Side-chain changes in a nanobody modelled against a CbtA family toxin

Target, a toxin-antitoxin system toxin of the CbtA family from Serratia fonticola (possibly one domain of the protein): METSRITHYQRLASVLLLQHYGLSLNDTDLADETVVAGLLANGTTVQEAINPLVEKFHCKRIGASADRPSPYLTEQDVLLAAAVLDSQEQ

Starting nanobody: QVQLVESGGGLVQAGGSLTLSCVASGRTSSIYRVGWFRQAPGKEREFVAAIVLIYNVTNYADSVKGRFTISRDDAKNTVYLQMNSLKPEETAVYYCAASAKPGRTPDESSYDYWGQGTQVTVSS

Here is the predicted structure of the unmutated complex.
């Protein structure tokens, strides 16, 4: 159960990082299962884990436009990434 | 670029407590992760504890879980290691280490900056 939650967290993070920033999980602490376990214990969502990295390292968002100038992930971004994961599991 | 200075070491009886401090100076805003390592005479340096500052997430070596606590005071650029219920085998030089980039918290090679160490001696 705990390992499954960690793996799912990491898969969701990996999709978001690659899709929106061109980053792999290994470019971040989110590859470290101990770090992810701590985030889960704290109730920190994938969005809440990635957005501070975007802020600290000034990550550029792929496909940014006048309509969506913010470099940060939104709830919609997370929902779409979750749908991608569901399609890959099927 | 980043300098780390440990303090708080000394002589303590078994079962006692000690608080170590690691004060950072220089480009401290770049620090992402701080760890504590220790080296006993004749042994390899080993991981003790770490904190990933952006997440406030901690990691501890199994041998110290429940007895040691890592914490921070950002206003003082200081990370602390509270060591309780100390054992004689924990006699070692304790090192503070820091990294400006993500990496595996127990991995010694993922830390770029090192202090000179502070001696902790636990007498029986």
């Amino acid at each position: 159960m705990e390992t499954s939650r960690i793996t799912h967290y990491q898969r969701l993070a990996s999709v978001l990082l690659l899709q929106h920033y061109g980053l792999s999980l290994n470019d971040t602490d989110l590859a470290d299962e101990t770090v992810v376990a701590g985030l889960l214990a704290n109730g920190t969502t994938v969005q809440e884990a990635i957005n501070p990295l975007v802020e600290k390292f000034h990550c550029k968002r792929i496909g940014a436009s006048a309509d969506r100038p913010s470099p940060y992930l939104t709830e919609q971004d997370v929902l779409l990434a979750a749908a991608v994961l569901d399609s890959q599991e099927q | 670029q980043v300098q780390l200075v440990e303090s708080g070491g000394g002589l303590v009886q078994a079962g006692g407590s000690l608080t170590l401090s690691c004060v950072a100076s220089g480009r401290t805003s770049s620090i992402y992760r701080v760890g504590w390592f220790r080296q006993a005479p004749g042994k390899e340096r080993e991981f003790v504890a770490a904190i990933v500052l952006i997440y406030n997430v901690t990691n501890y070596a199994d041998s110290v879980k429940g007895r040691f606590t890592i914490s921070r005071d950002d206003a003082k650029n200081t990370v602390y290691l509270q060591m309780n219920s100390l054992k004689p085998e924990e006699t070692a030089v304790y090192y503070c280490a820091a990294s400006a980039k993500p990496g595996r918290t127990p991995d010694e090679s993922s830390y770029d900056y090192w202090g000179q160490g502070t001696q902790v001696t636990v007498s029986s």

The site was a mostly helical surface on which target L30, V35, G38, L39, A49, P52 and L53 formed a nonpolar patch, bordered by D29, K56 and F57. The nanobody met this patch with CDR2 and its polar border with CDR1 and CDR3. Numbering is sequential along each chain, not by an antibody scheme. All structures and effects described here came from a computed model and remain plausible predictions, untested by experiment. Each design was compared with the baseline, the best design up to that point.

Design 1 made V52I and Y55Q in CDR2. Binder V52 had grazed target D29 and V35, while Y55 lay against L30, V35, L39, A49 and L53 and hydrogen-bonded to the A49 backbone. The calculation strongly disfavored the pair. I52 sat more closely against D29 and V35, but Q55, though keeping the hydrogen bond, packed only against L39. A slim polar side chain probably covered the nonpolar patch poorly.

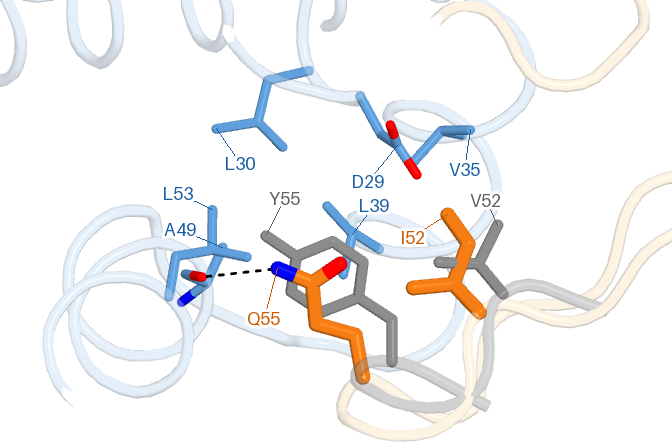
Y55Q and V52I near target D29, L30, V35, L39, A49 and L53, with old side chains in gray, new ones in orange and target residues in blue. The close-ups each come from a single predicted structure, whose polar contacts are dashed; the discussion ignores those that don't recur across predictions.

Design 2 combined Y55F with R104N in CDR3, where the arginine had hydrogen-bonded to the backbone of target A31. It was predicted to bind worse. F55 preserved the tyrosine's packing but, lacking a hydroxyl, lost the bond to A49, and N104 only brushed target D32. Binder R33 gained a salt bridge to target D29 as Y32 lost its hydrogen bond there. The lost hydrogen bonds may together explain the decline.

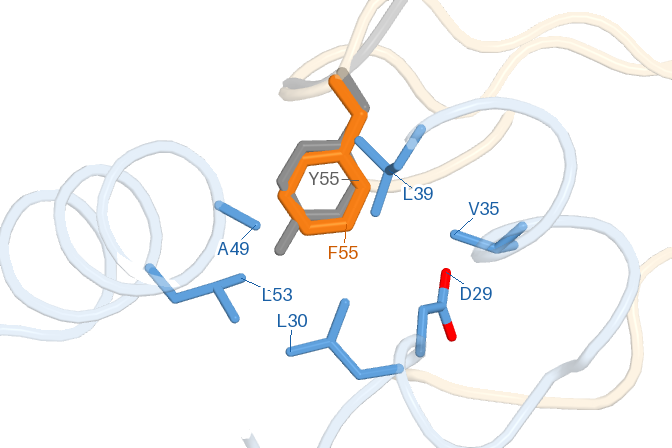
Y55F beside target L30, V35, L39, A49 and L53.

Design 3 introduced I54G and V57A in CDR2. Binder I54 had rested on target P52, L53 and K56, and V57 on G38 and L39. Predicted affinity decreased sharply, and the model found no reliable bound arrangement. Trimming both side chains presumably removed too much nonpolar contact around Y55.

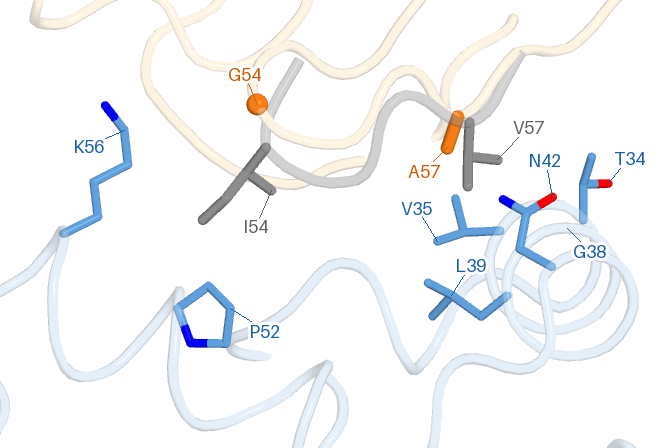
V57A and I54G, overlaid on the baseline pose, near target G38, L39, P52 and K56.

Design 4 carried Y55W and R104S, replacing the tyrosine on the nonpolar patch and the arginine bonded to target A31. It was expected to be a stronger binder and became the baseline. W55 retained the tyrosine's packing partners and the A49 hydrogen bond, and also reached target D29; S104 made no lasting contact. Binder I31 gained a backbone hydrogen bond to target K56 and R33 a salt bridge to D29, while Y32 drew away from L53 and K56. Indole plausibly suited the patch by combining a broad face with a hydrogen-bond donor, although its effect was not separated from that of R104S.

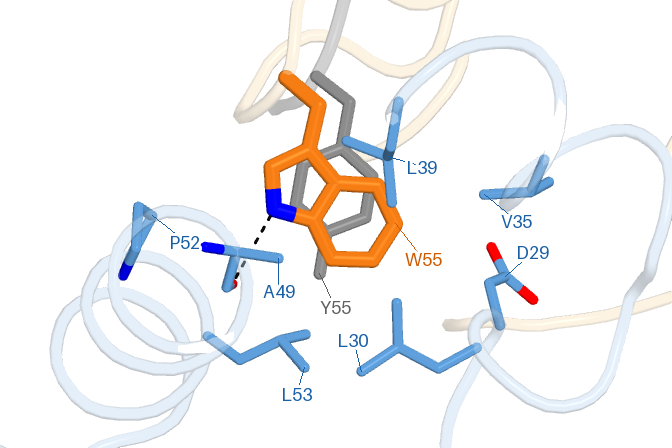
Y55W among target D29, L30, V35, L39, A49 and L53.

Design 5 added V57I in CDR2 and A100Y in CDR3. The valine had contacted target G38 and L39, and the alanine had only skimmed F57. The calculation favored this design, and both changes were carried forward. I57 extended to target V35, whereas Y100 remained marginal to F57. The extra methylene may have fitted the helix surface better, since G38 has no side chain and leaves room for one.

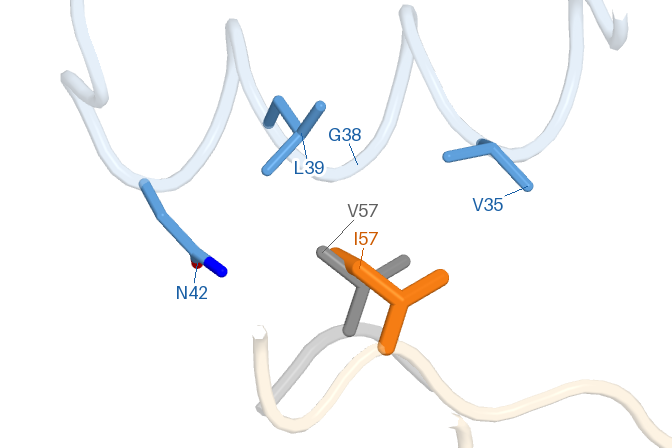
V57I against target V35, G38, L39 and N42.

Design 6 comprised S30G in CDR1 and V52T and T58A in CDR2. Binder S30 had lightly touched target K56, V52 had lightly touched D29, and T58 had no persistent partner. The changes were predicted to impair binding greatly. G30 formed a backbone hydrogen bond to K56, while T52 and A58 made as little contact as their predecessors. The contacts did not explain the loss.

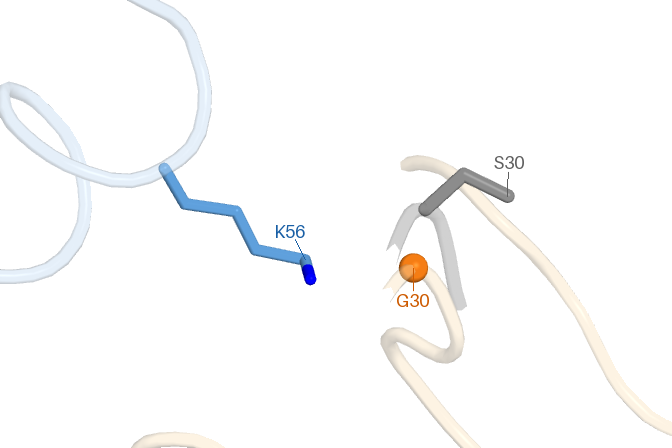
S30G next to target K56.

Design 7 made Y32H in CDR1 together with I54L. The tyrosine had hydrogen-bonded to target D29 and leaned on D29 and F57, and the isoleucine had covered P52, L53 and K56. A much weaker binder was expected. H32 kept the hydrogen bond but packed only on F57, L54 no longer reached K56, and binder S29 lost its backbone bond to K56. Despite added contacts from CDR3, the smaller ring and differently branched chain seemed to loosen the hold on this border.

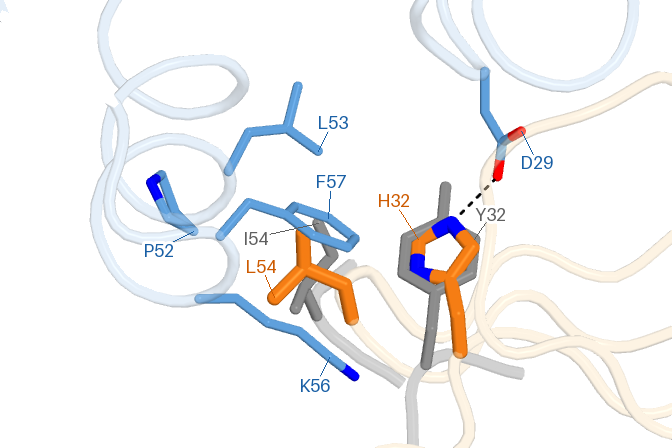
Y32H and I54L with target D29, P52, L53, K56 and F57.

Design 8 paired S30E, at the edge of target K56, with W55S, at the residue spanning the nonpolar patch. Predicted affinity fell steeply, and no dependable complex emerged. Serine could cover little of the surface that tryptophan had buried, which was the likelier cause, though the glutamate may have contributed.

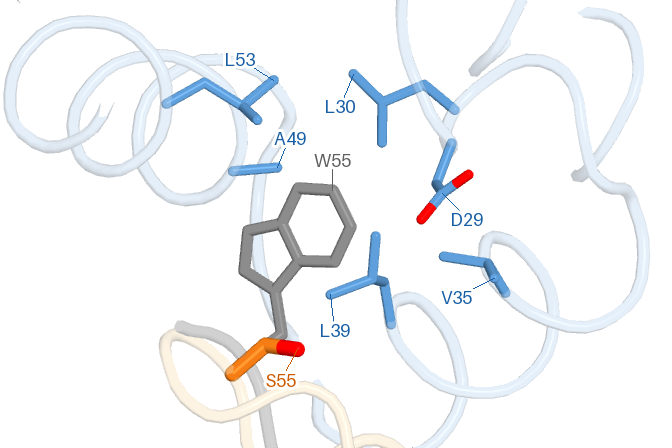
W55S, placed on the baseline pose, facing target L30, V35, L39, A49 and L53.

Design 9 introduced I57S and, in CDR3, P102H. Binder I57 had lain on target V35, G38 and L39, and P102 on T28 and F57. It was predicted to bind far worse, with no trustworthy placement on the target. Serine probably gave up nonpolar packing, and histidine may have been too bulky for the proline's niche.

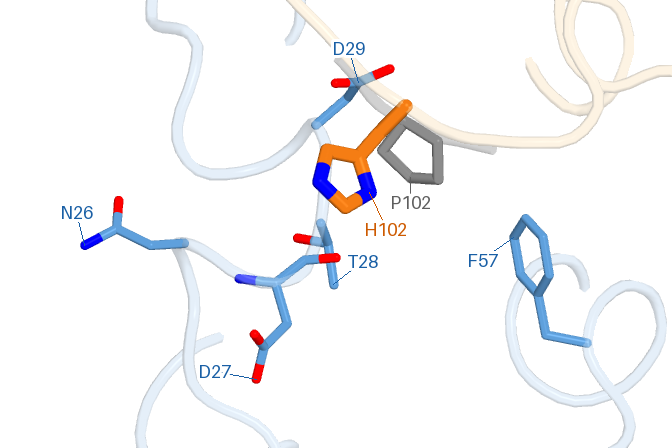
P102H, superposed on the baseline pose, near target D27, T28, D29 and F57.

Design 10 changed adjacent CDR3 residues through P102E and G103A. The proline had contacted target T28 and F57, and the glycine had grazed D29. This design was heavily disfavored by the calculation, which could not settle on a binding mode. Glutamate would bring negative charge near target D27 and D29, and alanine could have restricted a turn that needed glycine.

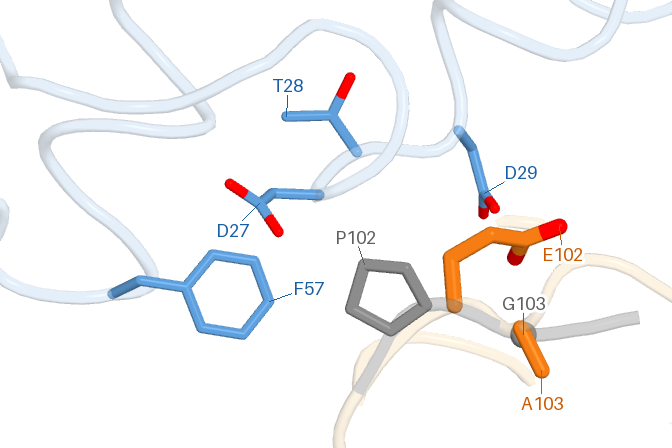
P102E and G103A, overlaid on the baseline pose, beside target D27, T28, D29 and F57.

Design 11 combined S29Q and S30W in CDR1 with V52K. Binder S29 had bonded through its backbone to target K56, while S30 and V52 had only brushed K56 and D29, respectively. Predicted affinity decreased markedly. Yet Q29 kept the backbone bond, W30 reached target H58, and K52 packed on D29 and V35 and formed a salt bridge with D29. These gains left the result unexplained, although stripping water from a lysine can cost more than a salt bridge returns.

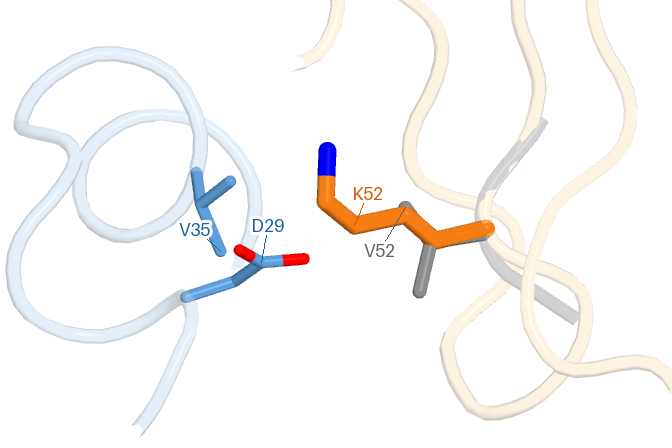
V52K beside target D29 and V35.

Design 12 made S30A, V52I and Y100N, at binder residues that had made only glancing contact with target K56, D29 and F57, respectively. The changes were predicted to improve binding and formed the new baseline. I52 now packed against D29, while A30 and N100 stayed peripheral. A slightly larger nonpolar side chain may have filled spare room at position 52. V52I had also appeared in design 1, where Y55Q could have masked any benefit.

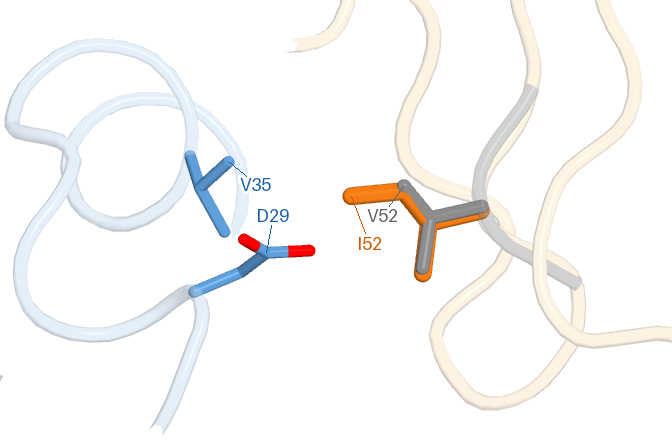
V52I with target D29 and V35.

Design 13 carried I52H and I57F. In the baseline, binder I52 rested on target D29, and I57 on G38 and L39. The design was expected to be a far weaker binder. H52 added a hydrogen bond to D29, as did binder T105 to D32, but F57 of the binder traded L39 for V35, and P102 lost contact with target F57. Rigid rings may have fitted these spaces less well than branched aliphatic chains.

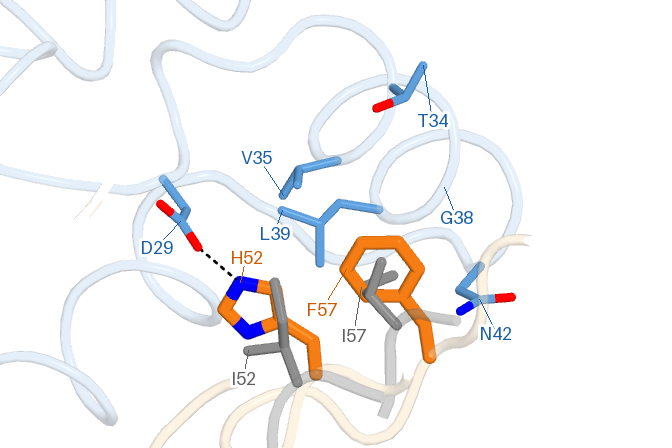
I57F and I52H near target D29, V35, G38 and L39.

Design 14 joined S29G with W55F. The serine's backbone had bonded to target K56, and the tryptophan had spanned the patch while bonding to A49. The calculation disfavored it by a wide margin. G29 preserved the backbone bond, but F55 lost the A49 hydrogen bond and contact with target D29, L30 and V35. As in design 2, a ring without a donor appeared insufficient.

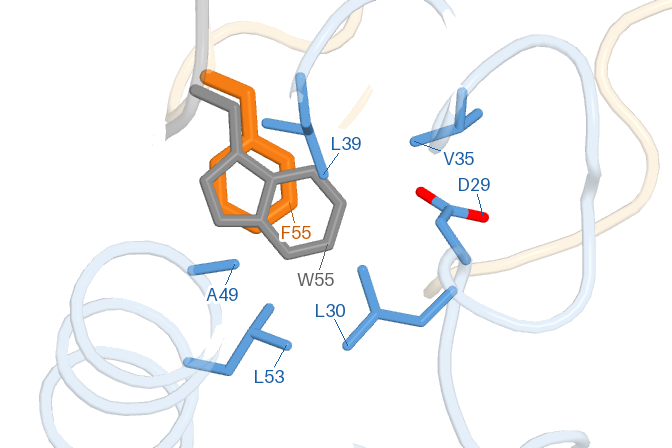
W55F facing target D29, L30, V35, L39, A49 and L53.

Design 15 made Y32H, at the residue contacting target D29 and F57, and W55Y, restoring the original residue on the patch. Much worse binding was predicted. H32 maintained the tyrosine's contacts, and Y55 bonded to A49 but missed target L30 and V35. Binder I54 also lost its packing on K56, and G103 its backbone bond to D29. Reduced coverage of the patch was a plausible cause, though Y32H had also been present in the disfavored design 7.

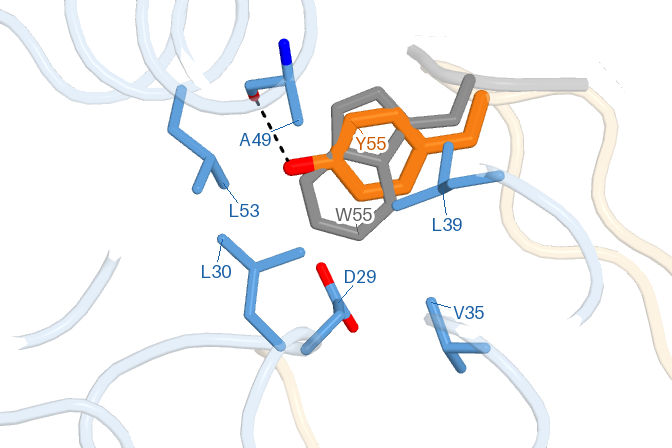
W55Y among target D29, L30, V35, L39, A49 and L53.

Design 16 comprised Y32R, I54L and W55A. The original binder residues had engaged target D29 and F57, the P52–L53–K56 surface, and the nonpolar patch, respectively. The changes were predicted to impair binding severely, and no credible docked structure was obtained. Removing the indole was probably the main cost, and any attraction between arginine and D29 did not appear to compensate.

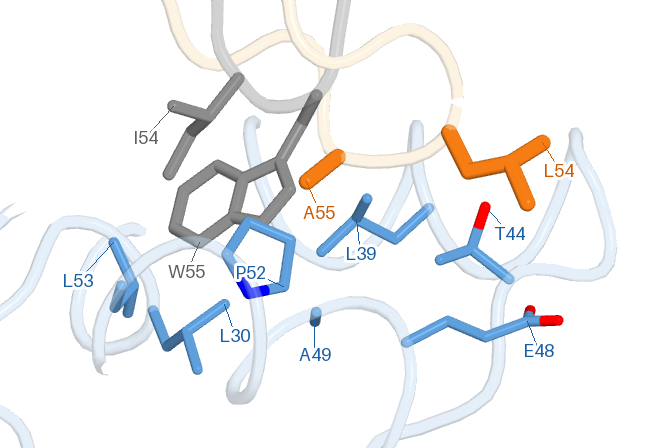
W55A and I54L near target L30, L39, A49, P52 and L53.

Design 17 introduced R33S, I57L and P102S. Binder R33 in CDR1 had by then only grazed target D29, I57 had contacted G38 and L39, and P102 had contacted T28 and F57. Predicted affinity was essentially unchanged, and the baseline was retained. S33 had no stable partner, L57 covered V35, G38 and L39, and S102 shifted onto D29, which binder I52 no longer packed against. Leucine and a small neutral residue seemed acceptable at positions 57 and 102, unless opposing effects cancelled.

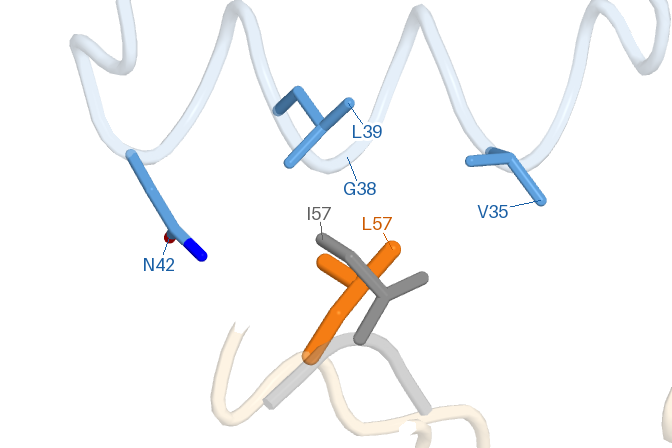
I57L against target V35, G38, L39 and N42.

Design 18 made I57E and P102E, replacing the binder residues on target G38 and L39 and on T28 and F57. It was strongly disfavored by the calculation and yielded no convincing complex. One carboxylate would have faced a nonpolar helix surface and the other the acidic D27 and D29, so either could have been responsible.

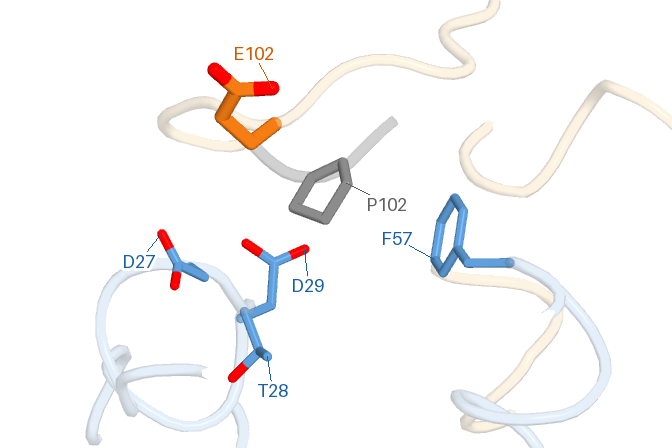
P102E, placed on the baseline pose, near target D27, T28, D29 and F57.

The best design overall was design 12, which differed from the start by S30A, V52I, Y55W, V57I, A100N and R104S. It was predicted to bind far better than the starting nanobody, and its interface was modelled with confidence.

Final nanobody: QVQLVESGGGLVQAGGSLTLSCVASGRTSAIYRVGWFRQAPGKEREFVAAIILIWNITNYADSVKGRFTISRDDAKNTVYLQMNSLKPEETAVYYCAASNKPGSTPDESSYDYWGQGTQVTVSS

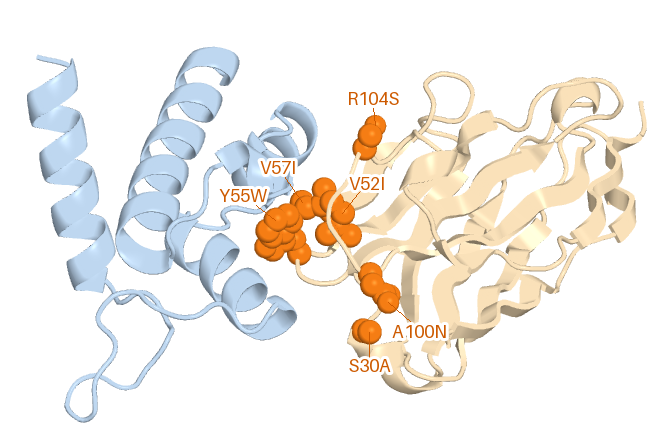
The final complex, with the target in pale blue, the binder in pale orange and side chains differing from the start as orange spheres.

Because changes were always made in groups, preferences at single positions remained inferences. The predictions favored a nonpolar CDR2 centred on W55, whose broad ring covered target L30, V35, L39, A49 and L53 and donated a hydrogen bond to the A49 backbone. Around it they favored medium-sized aliphatic side chains: I54 on target P52, L53 and K56, isoleucine or leucine at 57 on G38 and L39, and isoleucine at 52 beside D29. At the border, the favored design kept Y32 against target D29 and F57, backbone bonds from binder S29 and I31 to K56, and a compact P102–G103 turn at T28, D29 and F57, with serine apparently tolerated at 102. Binder positions 30, 100 and 104 made little direct contact. The predictions argued against small or donor-free side chains at 55, replacement of Y32 or I54, polar or charged residues at 52, tiny, polar or aromatic residues at 57, and bulky or acidic residues at 102.